The target is an Imm7 family immunity protein from Actinomycetes. Its binding site is a mostly helical surface, where a hydrophobic patch is bordered by charged side chains, many of them acidic.

Target sequence: MYEFHGWFSLAQNAEESDAGQLRSIVDKLAELVGELRFSTVSAEIKWLNGECFLLLNGLANRSRDEVAAMSGVLEFVTRHLPGSFGILYERDDETSAPPGPNSFRVQVMARGAITERPDPFLSPCRPLIED

The starting design is a 68-residue minibinder: NDDDDDEEDERIIERAMLAVASFLLESDSPESRESVRDAAAIWLALVKAGRMSPQRFEERILRFISSQ

Backbone model:
């Protein structure tokens, strides 16, 4: 299972923003993410008080290819909306990569890039059941 | 086992990717080329994940190209 939860504040540039250009780029993003909406996956774009947010949540069975699609969406945002910032918590319960299958990886979007950062506030999101 | 459905699926995907390649060669807009490249990569990943059919992939690709 691949689990993810995140939000991103979308902005064309950190220094200035053209509302018409932002909406044009966001319309393209909406087309791209429209195919990510399944019964177990939510990808929403919301305009709230003049600001635009991308919200991603899901629990899916095909972690490898769905992660690749999610990564592609986030790369689109970093390339076309470099003023954007936000955070995505993700977990793959079949992974052998750190931090392991019972912990979230934390991806931070800022300054046109996505970087993995430790999360000092979260313990493992699911307890291990030991027999 | 490859059956007729798998061969048709591959043909549909190849046809869509040829349309992408043609657009990338002919477009004068770096932004449009990058957007189409991104769409192809994202939606192809969804096809591999079983979340998008090859037919829908082609439909969406052609529509996205024509909107550029």
């Amino acid at each position: 299972m691949y689990e993810f939860h995140g939000w991103f504040s979308l902005a064309q540039n950190a220094e200035e923003s053209d509302a018409g250009q932002l909406r044009s780029i966001v319309d393209k993003l909406a087309e791209l993410v429209g195919e990510l909406r399944f019964s177990t996956v939510s990808a929403e774009i919301k305009w709230l008080n003049g600001e635009c947010f991308l919200l991603l949540n899901g629990l899916a069975n095909r972690s490898r290819d769905e992660v690749a699609a999610m990564s592609g969406v986030l790369e689109f945002v970093t390339r076309h909306l470099p003023g954007s910032f936000g955070i995505l918590y993700e977990r793959d319960d079949e992974t052998s990569a750190p931090p392991g299958p019972n912990s979230f990886r934390v991806q931070v979007m800022a300054r046109g890039a996505i970087t993995e950062r430790p999360d000092p506030f979260l313990s493992p999101c699911r307890p291990l059941i030991e027999d | 086992n490859d059956d007729d459905d798998d061969e048709e699926d591959e043909r549909i995907i190849e046809r869509a990717m040829l349309a992408v390649a043609s657009f990338l060669l002919e477009s004068d807009s770096p932004e449009s080329r990058e957007s189409v490249r991104d769409a192809a990569a994202i939606w192809l990943a969804l096809v591999k994940a079983g979340r998008m059919s090859p037919q829908r992939f082609e439909e969406r690709i052609l529509r996205f190209i024509s909107s550029q």

The binder's second helix lies across target L32, A69, G72, V73 and F76, while its third runs past target K28, E31 and E35. Each mutant is made from the current lead, the best design so far. All structures and outcomes here are computed, and none has been confirmed by experiment.

## Mutant 1: R56A

Q: Binder R56, on the third helix, rests against target E35 and forms a salt bridge with it. What does R56A do?

A: Predicted affinity falls sharply, and the binder can no longer be placed reliably on the target. Alanine has neither arginine's reach nor its charge, so the salt bridge probably matters.

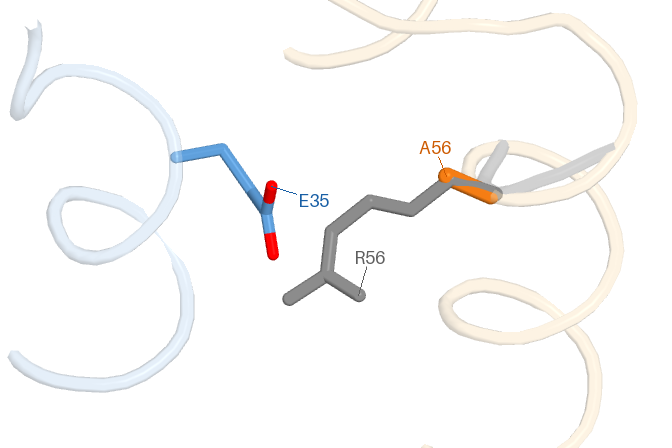
R56A overlaid on the lead's pose near target E35, with the old side chain gray, the new one orange and target residues blue. In every panel, a dashed line is a polar contact in that particular model; the discussion ignores those that don't recur across predictions.

## Mutant 2: I61M

Q: Binder I61, also on the third helix, has no consistent contact with the target. How does I61M fare?

A: Predicted affinity rises, and this becomes the current lead. Methionine makes no lasting target contact either, so the contacts do not explain the gain.

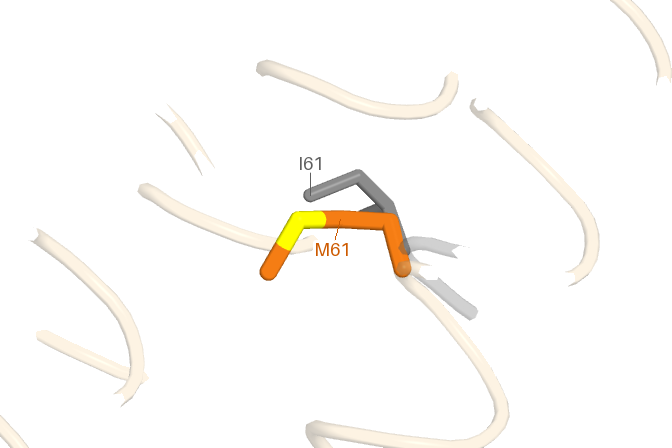
I61M, with no target residue near enough to draw.

## Mutant 3: R60S

Q: On the third helix, binder R60 forms salt bridges with target E31 and E35, leans on E35 and hydrogen-bonds to the E31 backbone. What follows from R60S?

A: The mutant ranks far worse, with no dependable pose. Serine is likely too short, and lacks the charge, to engage these glutamates.

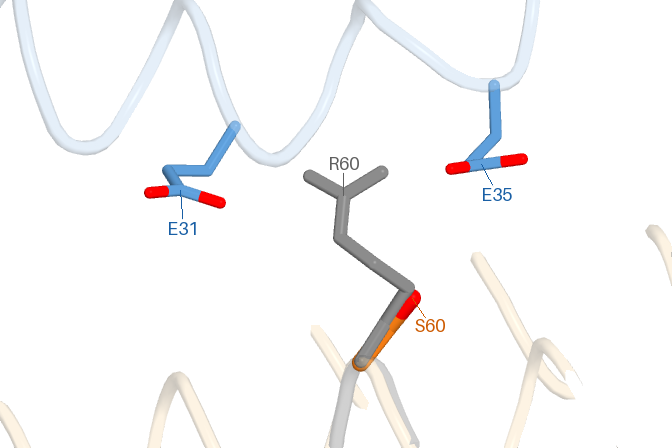
R60S on the lead's pose, beside target E31 and E35.

## Mutant 4: E34M, L46Y, F64Y

Q: On the binder's second helix, E34 pairs with target R79, and L46 touches target E35, L36 and A69. On the third, F64 meets target K28, E31 and L32. What do E34M, L46Y and F64Y do together?

A: Predicted affinity decreases steeply, and no trustworthy complex emerges. Losing a charge pair or burying tyrosine hydroxyls could be costly, but no edit can be singled out.

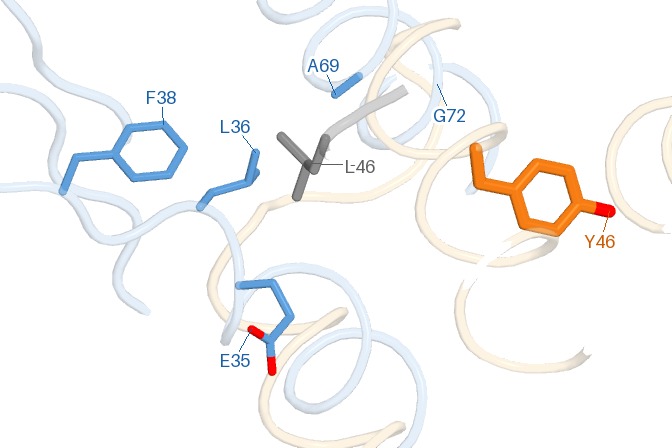
L46Y on the lead's pose, among target E35, L36, F38, A69 and G72.

## Mutant 5: R51N

Q: From a loop, binder R51 lies against target F38 and E66, forming a salt bridge with the latter. What about R51N?

A: It ranks much worse, and its placement is uncertain. Short, neutral asparagine probably cannot both cover the aromatic ring and pair with the acid.

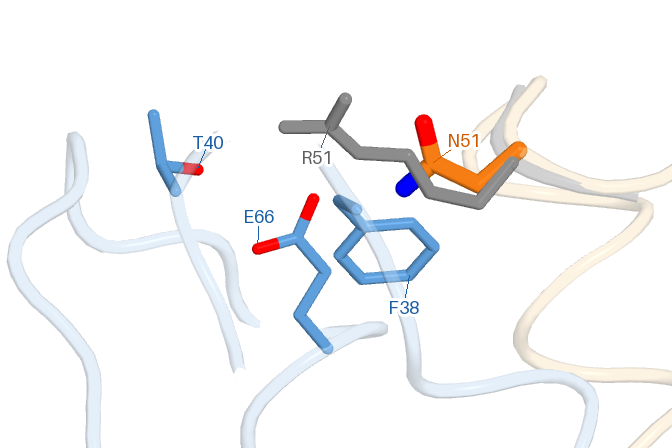
R51N on the lead's pose, near target F38, T40 and E66.

## Mutant 6: A45Y, F64W, Q68W

Q: Binder A45, on the second helix, sits against target A69. Binder F64 touches target K28, E31 and L32, and the terminal Q68 hydrogen-bonds to that K28. What comes of A45Y, F64W and Q68W?

A: Predicted affinity falls a long way, leaving no convincing pose. All three side chains grow, so crowding is plausible, though its source is unresolved.

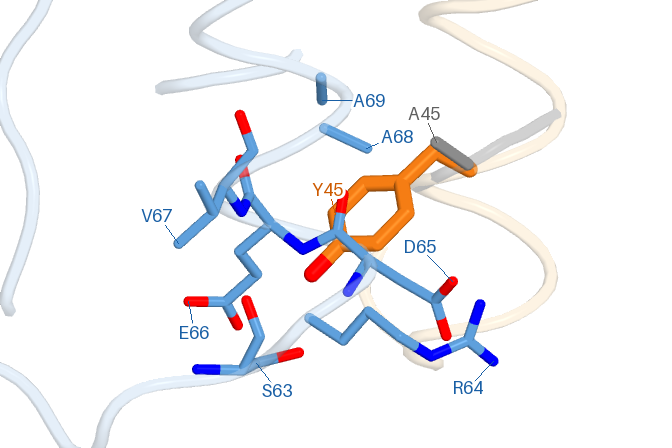
A45Y on the lead's pose, alongside target S63 through A69.

## Mutant 7: R56E

Q: R56E reverses the charge of a binder residue that pairs with target E35. How does it rank?

A: It ranks far worse, without a reliable binding mode. Repulsion may contribute, but since alanine also fares badly, losing arginine could be enough.

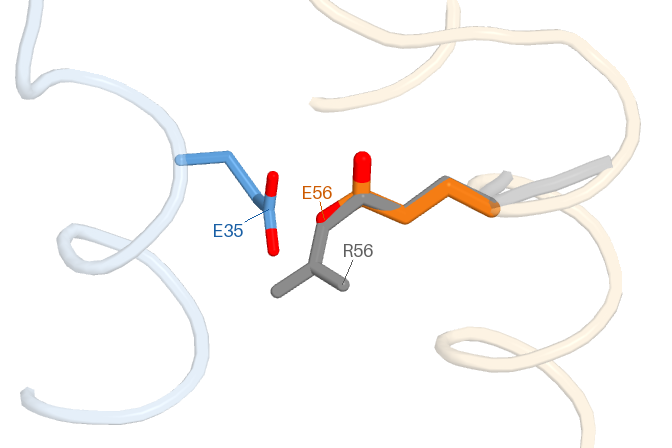
R56E on the lead's pose, next to target E35.

## Mutant 8: R60Q

Q: Binder R60 spans target E31 and E35. What happens with R60Q, which offers a neutral amide?

A: There is a large decrease in predicted affinity, and the pose is unresolved. Glutamine is longer than serine and can donate hydrogen bonds, which points toward the missing charge as the problem.

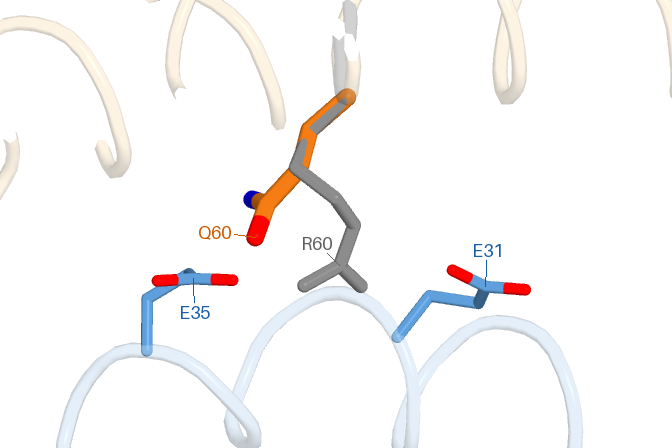
R60Q on the lead's pose, with target E31 and E35.

## Mutant 9: E31L

Q: The binder's own E31, on its second helix, only grazes target H80. What is the effect of E31L?

A: Predicted affinity falls heavily, and the binder finds no clear position. So faint a contact does not account for this.

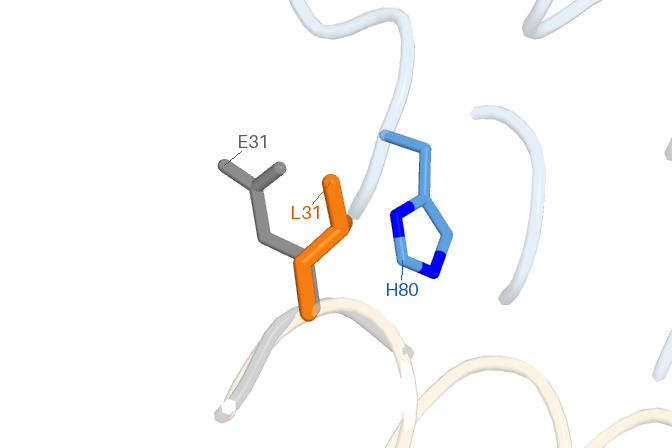
Binder E31L on the lead's pose, near target H80.

## Mutant 10: A45I

Q: Binder A45 meets target A69 with just a methyl group. How does the larger, branched side chain of A45I do?

A: The mutant ranks much worse and cannot be placed with confidence. The helices probably approach too closely here to admit isoleucine.

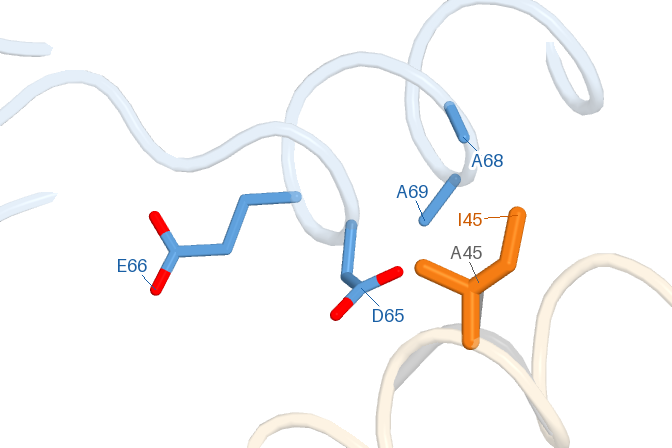
A45I on the lead's pose, facing target D65, E66, A68 and A69.

## Mutant 11: R60Y

Q: R60Y puts an aromatic ring where the binder's arginine pairs with target E31 and E35. What results?

A: Predicted affinity decreases greatly, with no credible pose. Bulk and a hydroxyl apparently do not replace a positive charge.

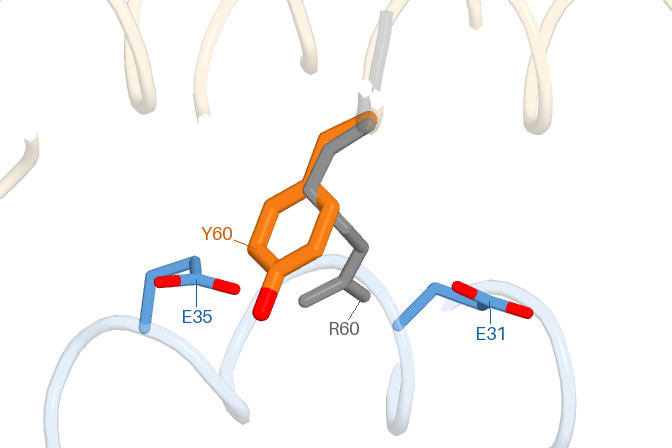
R60Y on the lead's pose, by target E31 and E35.

## Mutant 12: S35A, A49Q, R60E

Q: On the binder's second helix, S35 brushes target K28, F76 and H80, and A49 touches target D65. Binder R60 bridges target E31 and E35. How do S35A, A49Q and R60E fare?

A: Together they rank far worse, leaving the complex ill-defined. R60E is a likely suspect because it puts an acid among acids, but the other edits may contribute.

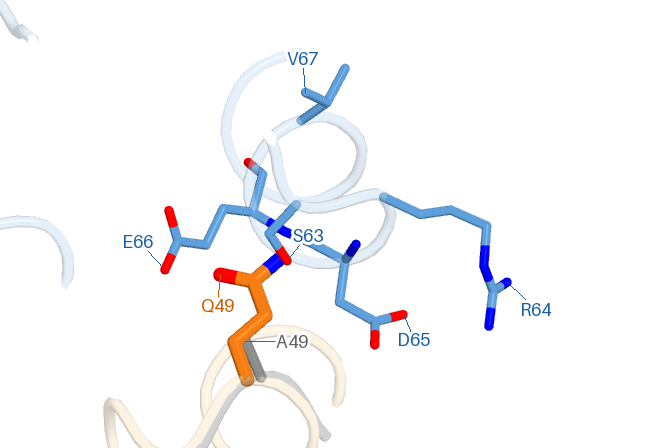
A49Q on the lead's pose, alongside target S63 through V67.

## Mutant 13: W43F, A45S, R60K

Q: Binder W43, on the second helix, lies on target L32 and E35 and hydrogen-bonds to the L32 backbone. Binder A45 touches target A69, and binder R60 pairs with target E31 and E35. What do W43F, A45S and R60K bring?

A: Predicted affinity rises substantially, and all three edits join I61M in the current lead. F43 gives up the hydrogen bond but keeps the packing, S45 still touches target A69, and K60 retains arginine's contacts.

Elsewhere, binder R63 gains a salt bridge to target E31, and binder Q68 settles against target K28. Binder I42, L46 and R56 lose packing against target L32, L36 and E35, respectively. These conservative edits may let the helices seat better, though none can take the credit alone.

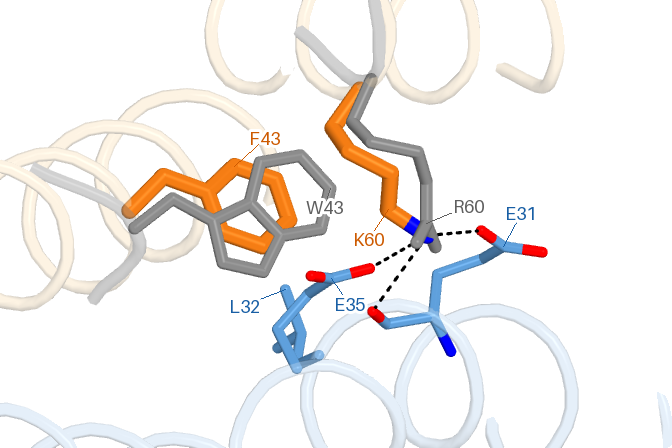
W43F and R60K with target E31, L32 and E35.

## Mutant 14: S67M

Q: Binder S67, at the end of the third helix, makes no persistent target contact. What does S67M change?

A: Predicted affinity increases, making this the current lead. M67 reaches target D27, K28 and E31, while binder R63 adds packing against target E31 and binder F64 against target F76. The long, flexible methionine probably extends the interface onto surface that serine cannot reach.

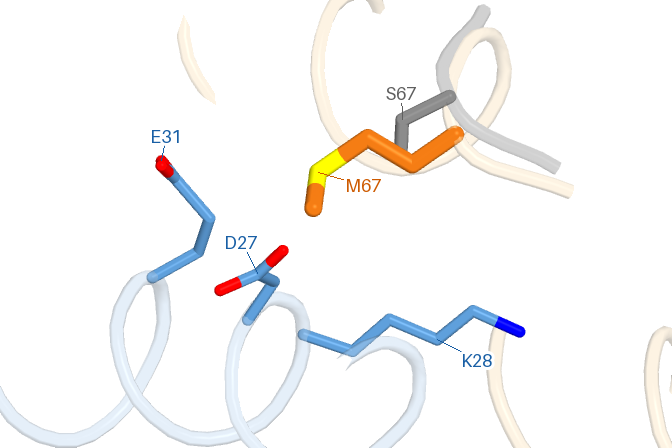
S67M with target D27, K28 and E31.

## Mutant 15: K60S

Q: Binder K60 now holds the salt bridges to target E31 and E35 and the hydrogen bond to the E31 backbone. How does K60S compare?

A: It ranks far worse, with no well-defined pose. The need for a long, positive side chain seems to persist in the extended interface.

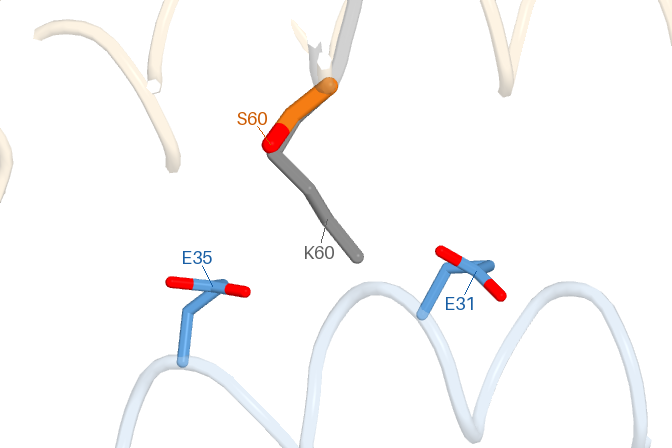
K60S on the lead's pose, beside target E31 and E35.

## Mutant 16: Q68R

Q: Binder Q68 rests on target K28 and hydrogen-bonds to it. Where does Q68R leave the design?

A: Predicted affinity falls steeply, and the binder's position becomes doubtful. Glutamine can accept a hydrogen bond from lysine, whereas arginine would likely repel it.

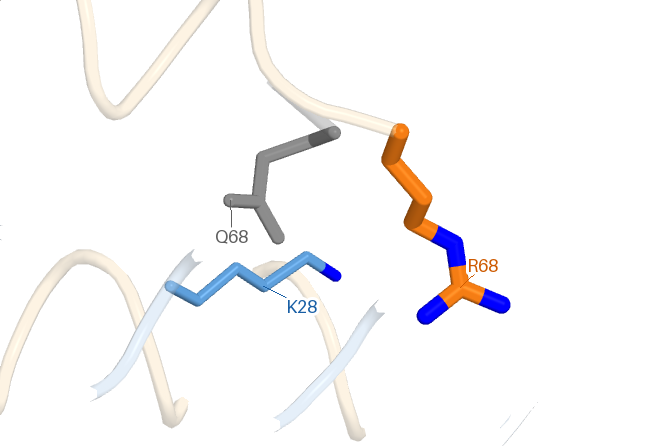
Q68R on the lead's pose, near target K28.

## Mutant 17: E34Q

Q: Binder E34 touches target R79 and H80, with a salt bridge to R79. What happens when E34Q removes its charge?

A: Predicted affinity is essentially unchanged, and the current lead keeps E34. Q34 touches both residues without the salt bridge, suggesting that this charge pair adds little.

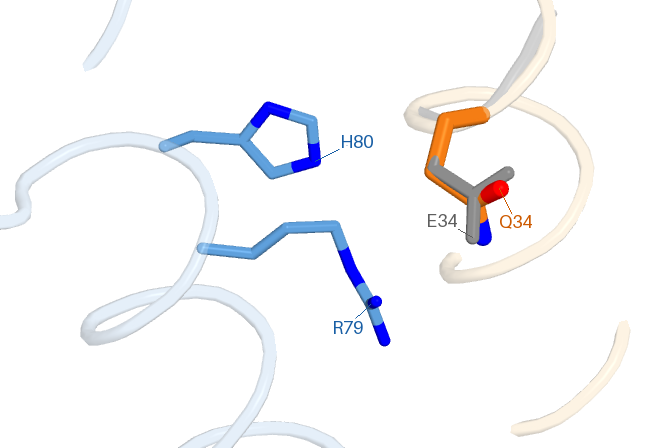
E34Q with target R79 and H80.

## Mutant 18: A49N

Q: Binder A49 sits against target D65. What does the polar amide of A49N do?

A: The mutant ranks worse and is not kept. N49 adds a hydrogen bond to target D65, and binder D38 and F64 gain packing against target R79 and E31, respectively. However, binder I42 and S45 lose target A69, and binder L46 loses target E35. The larger residue may nudge the second helix off its central contacts.

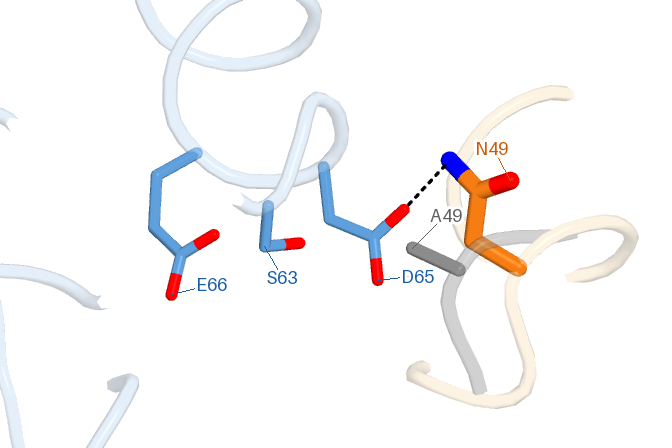
A49N with target S63, D65 and E66.

## The overall best design

Mutant 14 is the best design, ranking far better than the start. It carries W43F, A45S, R60K, I61M and S67M.

Final sequence: NDDDDDEEDERIIERAMLAVASFLLESDSPESRESVRDAAAIFLSLVKAGRMSPQRFEEKMLRFISMQ

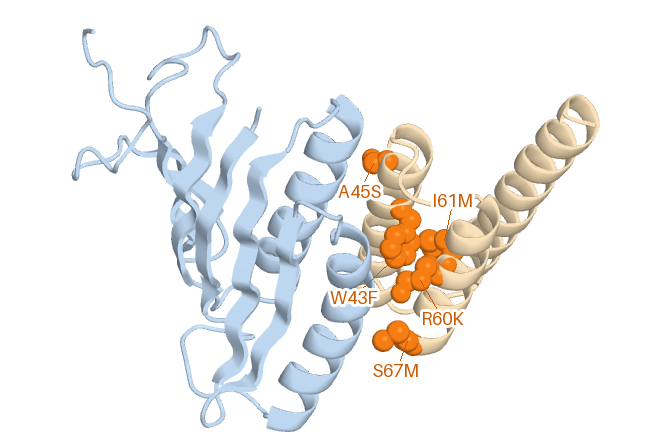
The final complex, with the target pale blue, the binder pale orange and side chains that differ from the start as orange spheres.

## What this target wants

The predictions favor long, positive side chains facing the target's glutamates: binder R51 at target E66 and F38, binder R56 at target E35, and lysine or arginine at binder position 60 between target E31 and E35. Charge pairs are not equally valuable, though, since binder position 34 does about as well with glutamine.

Over the hydrophobic patch, the favored design uses nonpolar binder residues I42, F43, L46 and F64. Small side chains suit the close approach to target A69 and D65: alanine or serine at binder position 45, and alanine at 49. Near target K28, the predictions favor binder M67 and Q68. They also prefer binder M61 and E31, for reasons the contacts leave open.

The changes to avoid, by these predictions, are removing the positive charge at binder positions 51, 56 or 60, adding bulk at 45 or 49, and placing arginine at 68 or leucine at 31.